Designing a minibinder for a Clostridium tagluense replication initiation protein

The starting design is a 90-residue minibinder that lays two helices against its target, a replication initiation protein from Clostridium tagluense, or possibly one domain of it.

Target sequence: MDKSITFNSNYSCRIYELLKQYEGIEQITISIDALRTMFCIQPYEYSRYNDFKRKVLLQAQKEINLDKTDISLDFKEIKTGRKVTSIKFYIKL

Starting design: QLKEEVEKELEELEEIGDREMLRTIKKILKKAKKVANKYLRKQRKNGKSYKLERKYRKNMFKLLKEENKELTKVIDKYEKLAEKLEKKLQ

Folding the sequences together gives this model.
């Protein structure tokens, strides 16, 4: 990566790295539990989904899309029952 | 009557799909925790290293690729079945 990219959130950097691993894939679906495990997020951190969404997902979307990166990010929530259990990421180059 | 029966079938289909989604998530989570625990054990024994971190990330990305494939299959399967049921109402 030759661009000077600066992220304020550690999770923004990790989400950016994750998305770059999926070369040529425009849409990926990952469970919240798997994301938390990969990012080493403890059970007491962002335990409510709305906190996880604001501090991890929305922050990463904001930073990736506002910084002149080579990708843009959107996402949708996937529910099982009443609970959001997975995130579908949309990646545009 | 037909509308009520189709709506009942759609609810049952959604419950089955939800169960399969959760089963898939649980399966991948077990594997991911195994990888994470192995990494933590090696880190405790040998300390942090670039090589250990890189191997951990590689293994976790591989699991997330697997999860994407499996979750996408489940979602597509049950969306198609639901579309067939919804066409009965048209």
């Amino acid at each position: 990566m030759d661009k000077s990219i600066t992220f304020n959130s550690n999770y923004s950097c990790r989400i950016y790295e994750l998305l770059k691993q999926y070369e040529g894939i425009e849409q990926i679906t990952i469970s919240i539990d798997a994301l938390r495990t990969m990012f080493c997020i403890q059970p007491y951190e962002y335990s409510r989904y709305n906190d996880f969404k604001r501090k991890v997902l929305l922050q990463a979307q904001k930073e990736i899309n506002l910084d002149k990166t080579d990708i843009s990010l959107d996402f949708k929530e996937i529910k099982t029952g009443r609970k959001v259990t997975s995130i579908k990421f949309y990646i545009k180059l | 009557q037909l509308k009520e029966e189709v709506e009942k079938e759609l609810e049952e289909l959604e419950e089955i799909g939800d169960r399969e989604m959760l089963r898939t998530i649980k399966k991948i989570l077990k594997k991911a925790k195994k990888v994470a625990n192995k990494y933590l054990r090696k880190q405790r024994k040998n300390g942090k290293s670039y090589k250990l971190e890189r191997k951990y990330r590689k293994n976790m990305f591989k699991l997330l690729k697997e999860e994407n494939k499996e979750l996408t299959k489940v979602i597509d399967k049950y969306e198609k079945l639901a579309e067939k049921l919804e066409k009965k109402l048209q």

Nothing here is measured: all structures and binding effects are computed predictions.

The binder's first helix runs past target Thr80, Ser31, Asp33 and Thr37. Its second helix covers a hydrophobic patch formed by target Leu18, Ile28, Ile30 and Met38, with polar links to Glu17, Tyr22, Thr29 and Ser31. Each step makes swaps in the working design, the best binder so far, and is compared with it.

1. Would you keep the I16V + R57M variant or drop it? Result: Drop it; predicted binding suffers badly. Binder Arg57, on the second helix, forms a salt bridge with target Glu17, while Ile16 has no steady contact. The variant finds no reliable pose. Putting nonpolar methionine beside a charged residue is a plausible cause, though the swaps are not tested separately.

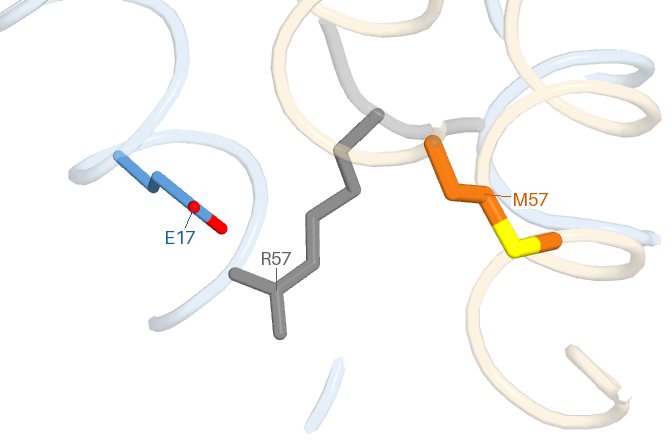
R57M near target Glu17, with the variant overlaid on the earlier pose; old side chains are gray, new ones orange and target residues blue. In every panel, a dashed line is a polar contact in that particular model; the description keeps to bonds found in a majority of the models.

2. Weaker or stronger: the binder with L64V + K65M? Result: Stronger, in the prediction. Both positions lie on the second helix. Binder Val64 keeps leucine's contacts with target Ile30 and Met38 but gives up Leu18, Ala34 and a backbone hydrogen bond to Tyr22. Binder Met65 loses lysine's backbone bond to target Tyr22, still rests against that ring, and adds Ile28. Binder Leu71 also leaves target Ile30. An uncharged side chain may suit this hydrophobic spot, but credit belongs to the pair, which enters the working design.

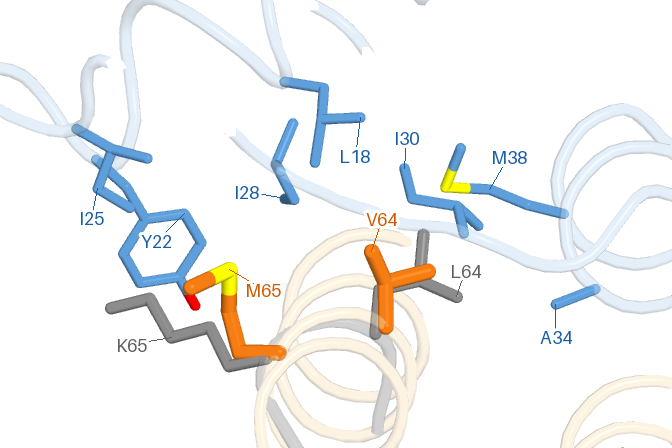
L64V + K65M among target Leu18, Tyr22, Ile28, Ile30 and Met38.

3. Is binding lost with T24I + F61Y? Result: No, it is predicted to be preserved. Binder position 24 makes no lasting contact either way. On the second helix, Tyr61 retains phenylalanine's contacts with target Leu18, Gln21 and Met38, losing Tyr22. A similar ring apparently fills the same role. With no clear gain, the working design stays unchanged.

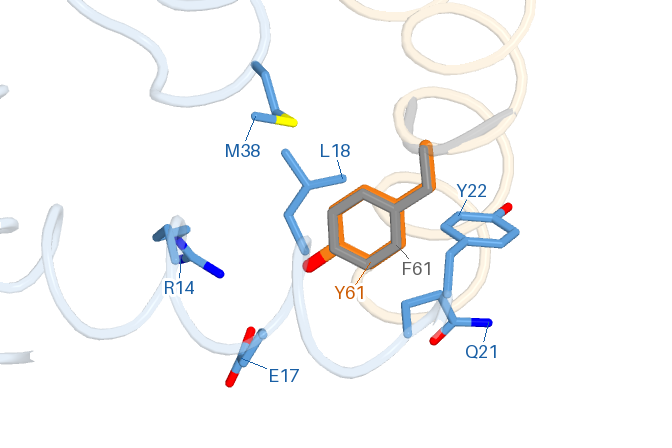
F61Y beside target Leu18, Gln21, Tyr22 and Met38.

4. Would you keep or drop L22V + L71A? Result: Drop it; computed binding falls sharply. Binder Leu22, on the first helix, meets target Thr80, and binder Leu71, on the second, meets target Thr29. With both shortened, the model cannot place the binder with confidence. The smaller side chains may fail to reach the target.

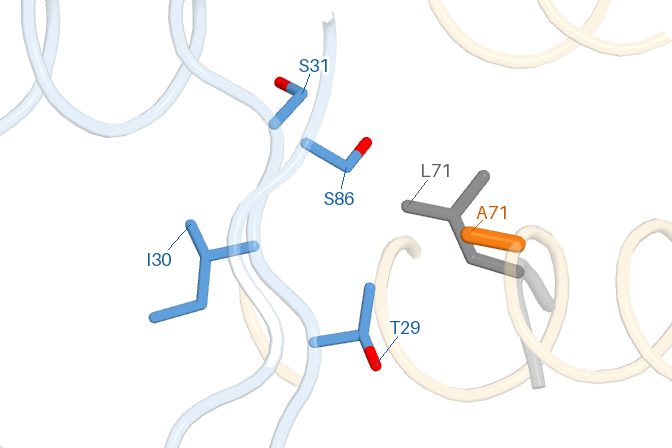
L71A near target Thr29, Ile30, Ser31 and Ser86.

5. Weaker or stronger with L29G + F61A? Result: Much weaker, as modelled. Binder Leu29 lies against target Asp33, and binder Phe61 covers target Leu18, Gln21, Tyr22 and Met38. No dependable pose remains. Both swaps strip away packing surface, and glycine may also loosen the first helix.

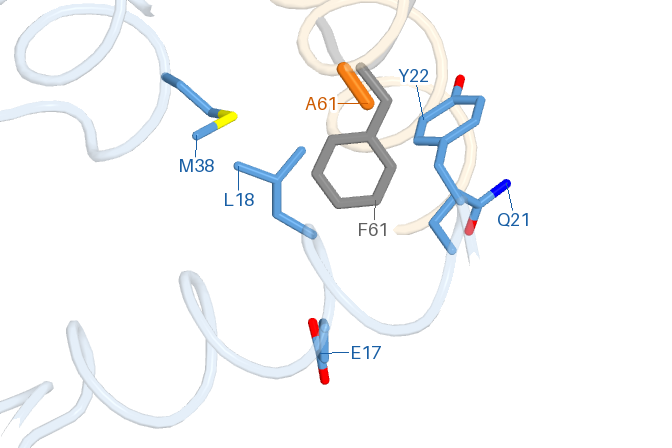
F61A overlaid on the earlier pose, near target Leu18, Gln21, Tyr22 and Met38.

6. Is binding lost with K3H + Y56F? Result: No, a gain is predicted. Binder position 3 has no steady contact before or after. On the second helix, Tyr56 hydrogen-bonds to the backbone of target Thr37; Phe56, lacking the hydroxyl, sits against target Cys40 instead. Binder Arg57 gains contact with target Arg14, while binder Val64 leaves target Met38. Nonpolar packing on cysteine may explain the gain, though His3 could contribute indirectly. Both swaps join the working design.

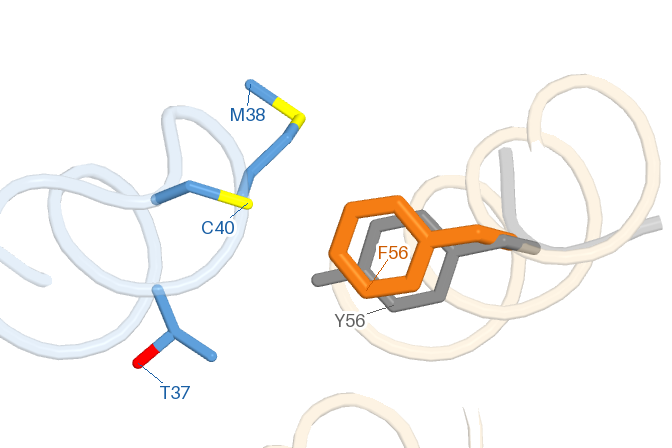
Y56F beside target Thr37, Met38 and Cys40.

7. Would you keep or drop F61R + V64M? Result: Drop it; predicted binding suffers. Binder Phe61 now contacts target Glu17, Leu18 and Met38, and Arg61 trades these for packing and a hydrogen bond with Gln21. Binder Met64 extends beyond target Ile30 to Leu18, Leu35 and Met38, while binder Arg57 loses its packing on target Arg14. The methionine's wider reach seems not to make up for the missing ring.

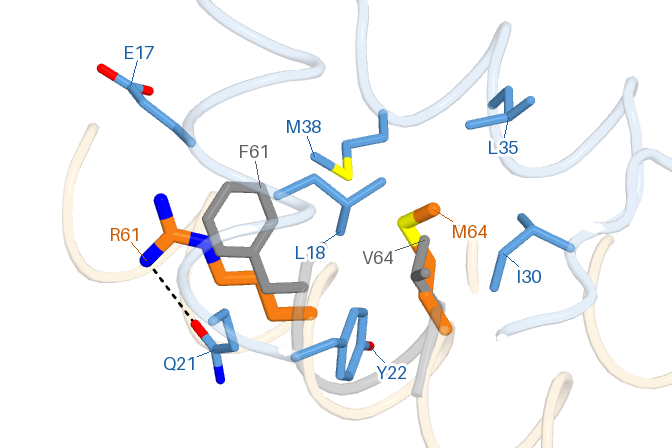
F61R + V64M among target Leu18, Gln21, Ile30, Leu35 and Met38.

8. Weaker or stronger with R57N + N68D? Result: Neither, by the prediction. Binder Arg57 pairs with target Glu17 but also sits near the like charge of Arg14. Asn57 gives up the salt bridge and hydrogen-bonds to target Arg14, perhaps an even trade. Binder Asp68 keeps asparagine's contact with target Ile28 and its hydrogen bond to the Thr29 backbone, although binder Met65 slips off target Ile28. Neither swap is carried forward.

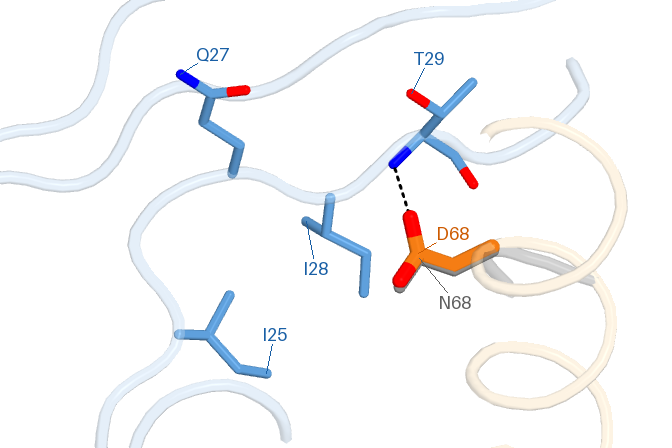
N68D beside target Gln27, Ile28 and Thr29.

9. Is binding lost with I25A + R57W? Result: Yes, it is predicted to decline steeply. Binder Ile25, on the first helix, rests on target Ser31, and binder Arg57 lies against target Arg14 and Glu17. The variant has no trustworthy pose. Alanine may leave a gap, and a bulky ring may fit poorly beside the charged pair.

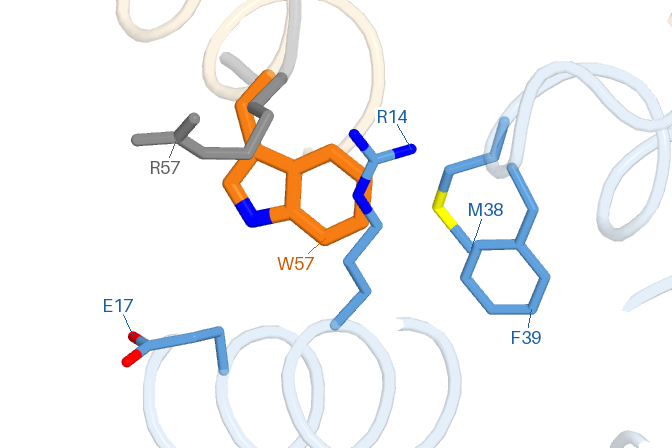
R57W near target Arg14, Glu17, Met38 and Phe39.

10. Would you keep or drop F61L + I75N? Result: Drop it; modelled binding suffers. Binder Leu61 touches target Gln21 and Tyr22 in place of Glu17, Leu18 and Met38. Binder Ile75 only grazes target Thr29 and Ile78, and Asn75 makes no steady contact. Binder Val64 regains target Met38, but binder Arg57 stops packing on target Arg14. Hydrophobic character alone may not be enough at position 61.

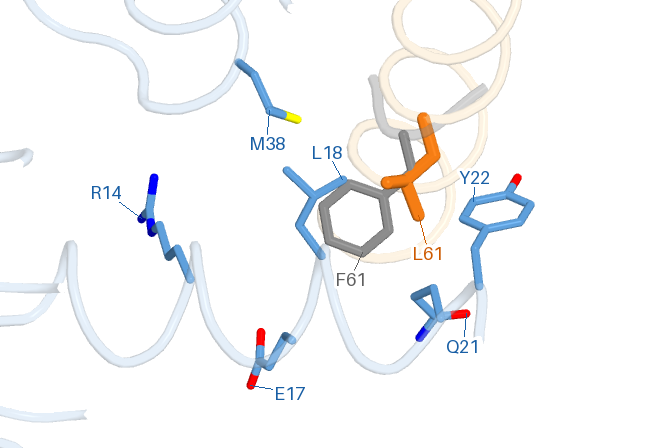
F61L among target Glu17, Leu18, Gln21, Tyr22 and Met38.

11. Weaker or stronger with K62Y + L71F? Result: Far weaker, as computed. On the second helix, binder Lys62 just brushes target Tyr22, and binder Leu71 sits on target Thr29. With rings at both positions, no convincing pose emerges. Crowding is possible, but the contacts do not establish a cause.

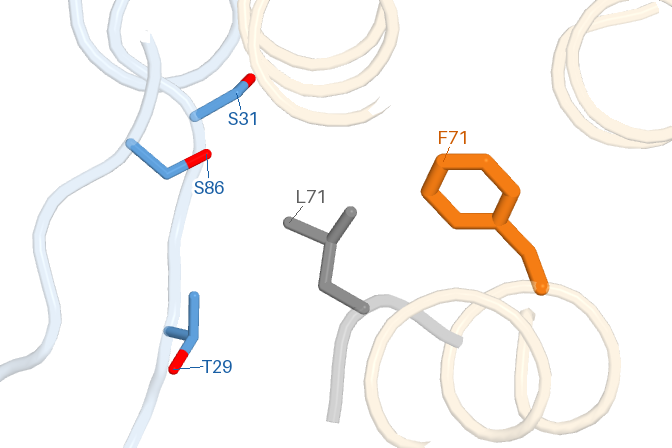
L71F overlaid on the earlier pose, near target Thr29, Ser31 and Ser86.

12. Is binding lost with I25W + L29D? Result: Yes, a large decline is predicted. Binder Ile25 and Leu29 rest on target Ser31 and Asp33, respectively, and the variant cannot be placed reliably. Tryptophan may be too large, and the new aspartate would be expected to repel target Asp33.

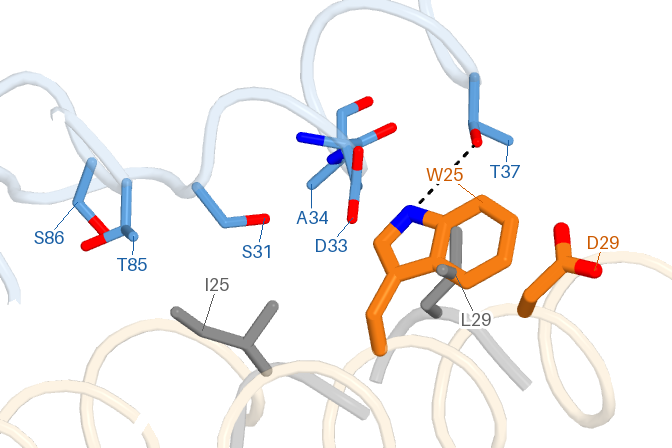
I25W + L29D near target Ser31, Asp33, Ala34 and Thr85.

13. Would you keep or drop A32F + L71V? Result: Drop it; predicted binding weakens. On the first helix, Phe32 extends alanine's contact with target Thr37 to Ala34 and Met38, while binder Val71 scarcely reaches target Thr29. Binder Val64 picks up target Ile28 and Met38, and binder Ile75 meets target Ile78. However, binder Phe56 leaves target Cys40 and binder Arg57 leaves target Arg14. The binder seems to shift, so added contacts need not mean a better fit.

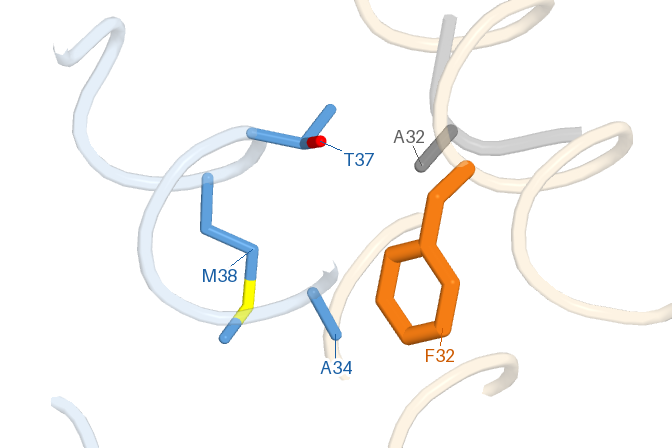
A32F against target Ala34, Thr37 and Met38.

14. Weaker or stronger with R57F + F61Y? Result: Much weaker, according to the model. No reliable pose survives to replace the contacts of binder Arg57 and Phe61 around target Arg14, Glu17, Leu18 and Met38. Tyr61 is tolerated in step 3, albeit in an earlier design, so suspicion falls on the nonpolar Phe57 beside the target's charges.

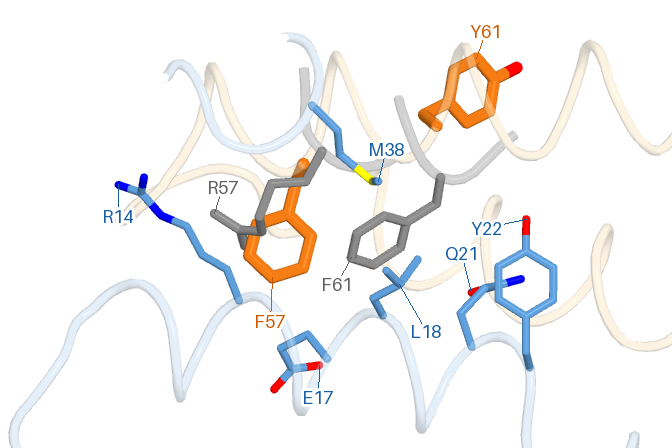
R57F + F61Y near target Arg14, Glu17, Leu18 and Met38.

15. Is binding lost with I25F + F61W? Result: Yes, computed binding declines sharply. Binder Phe25 keeps target Ser31 and adds Thr85. Binder Trp61 keeps target Leu18 but exchanges Glu17 and Met38 for Ile28 and Tyr22, hydrogen-bonding to the latter. Binder Met65 loses target Tyr22 and Ile28, and binder Arg57 stops packing on target Arg14. The larger ring at 61 appears to displace its methionine neighbor, though Phe25 may share the cost.

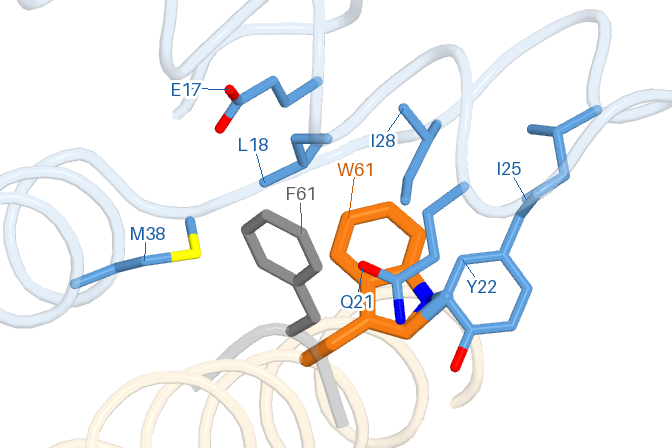
F61W among target Leu18, Tyr22, Ile28 and Met38.

16. Would you keep or drop E67K + L71D? Result: Drop it; predicted binding suffers severely. Binder Glu67, on the second helix, hydrogen-bonds to both the side chain and the backbone of target Ser31. Lysine cannot accept such bonds, and Asp71 puts a charge where leucine meets target Thr29. Either could explain why the variant lacks a credible pose.

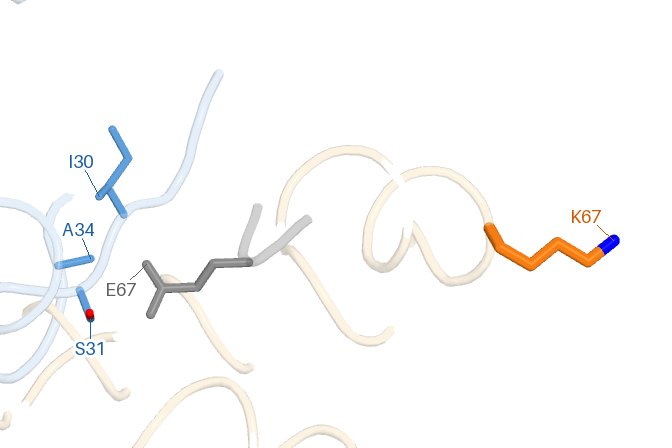
E67K overlaid on the earlier pose, near target Ile30, Ser31 and Ala34.

17. Weaker or stronger with L22S + N68Y? Result: Far weaker, in the prediction. Binder Leu22 leans on target Thr80, while binder Asn68 touches target Ile28 and bonds to the Thr29 backbone. The variant's placement is uncertain. Serine offers little packing surface, and tyrosine may be too long for a spot that accommodates asparagine or aspartate.

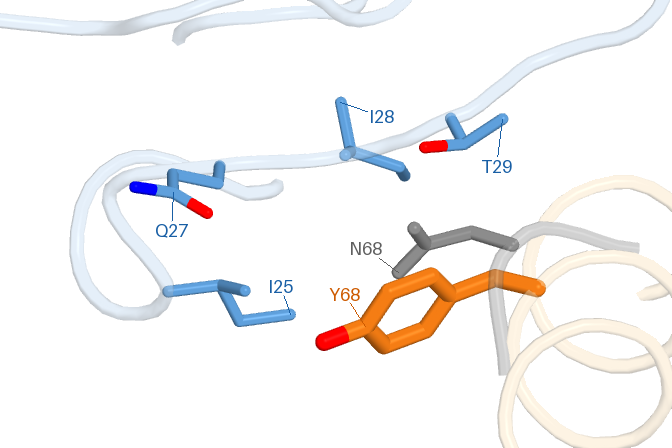
N68Y near target Gln27, Ile28 and Thr29.

18. Is binding lost with F61V + E67H? Result: Yes, modelled binding drops a long way. Binder Val61, like leucine before it, moves from target Glu17, Leu18 and Met38 to Gln21 and Tyr22. Binder His67 loses glutamate's hydrogen bonds and only skims target Thr29, Ser31 and Ala34. Binder Leu71 gains target Ile30, while binder Arg57 stops packing on target Arg14. Weakening the hydrophobic and polar anchors together probably accounts for the loss.

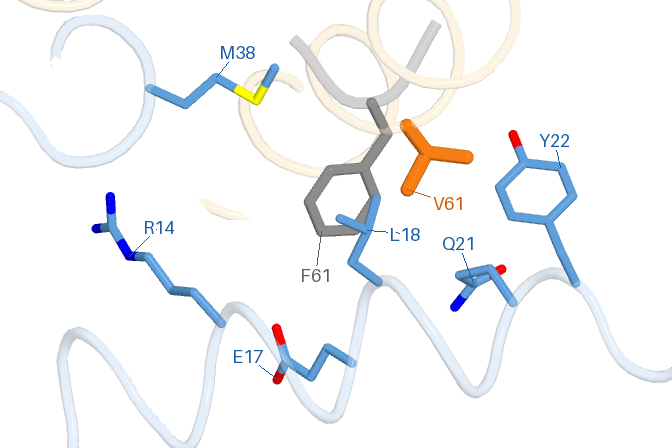
F61V among target Glu17, Leu18, Gln21, Tyr22 and Met38.

The best design overall comes from step 6 and carries K3H + Y56F + L64V + K65M. It is predicted to bind better than the start, and its interface is modelled with confidence.

Final design: QLHEEVEKELEELEEIGDREMLRTIKKILKKAKKVANKYLRKQRKNGKSYKLERKFRKNMFKLVMEENKELTKVIDKYEKLAEKLEKKLQ

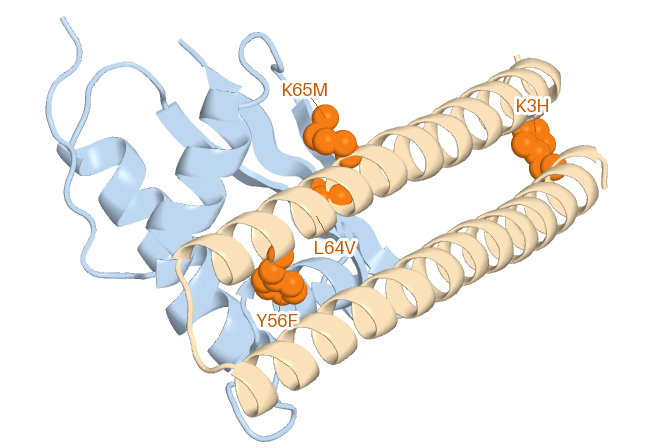
The final complex, with the target pale blue, the binder pale orange and the side chains changed from the start as orange spheres.

What does this target want? Because the swaps come in pairs, single-position preferences are inferences. On the binder's second helix, the predictions favor phenylalanine, or possibly tyrosine, at 61 over target Leu18 and Met38. Around it they favor nonpolar side chains: Phe56 on target Cys40, Met60 on Thr37 and Met38, Val64 on Ile30, Met65 on Tyr22, Ile25 and Ile28, and Leu71 on Thr29. Polar side chains suit the rest: arginine or asparagine at 57 by target Arg14 and Glu17, glutamate at 67 for Ser31, and asparagine or aspartate at 68 for the Thr29 backbone.

On the first helix, the favored design keeps Asp18 and Leu22 by target Thr80, Ile25 on Ser31, Leu29 on Asp33 and a small Ala32 on Thr37. The predictions argue against hydrophobic residues at binder position 57, tryptophan or nonaromatic residues at 61, an acid facing target Asp33, and replacing binder Leu22, Ile25, Glu67 or Leu71.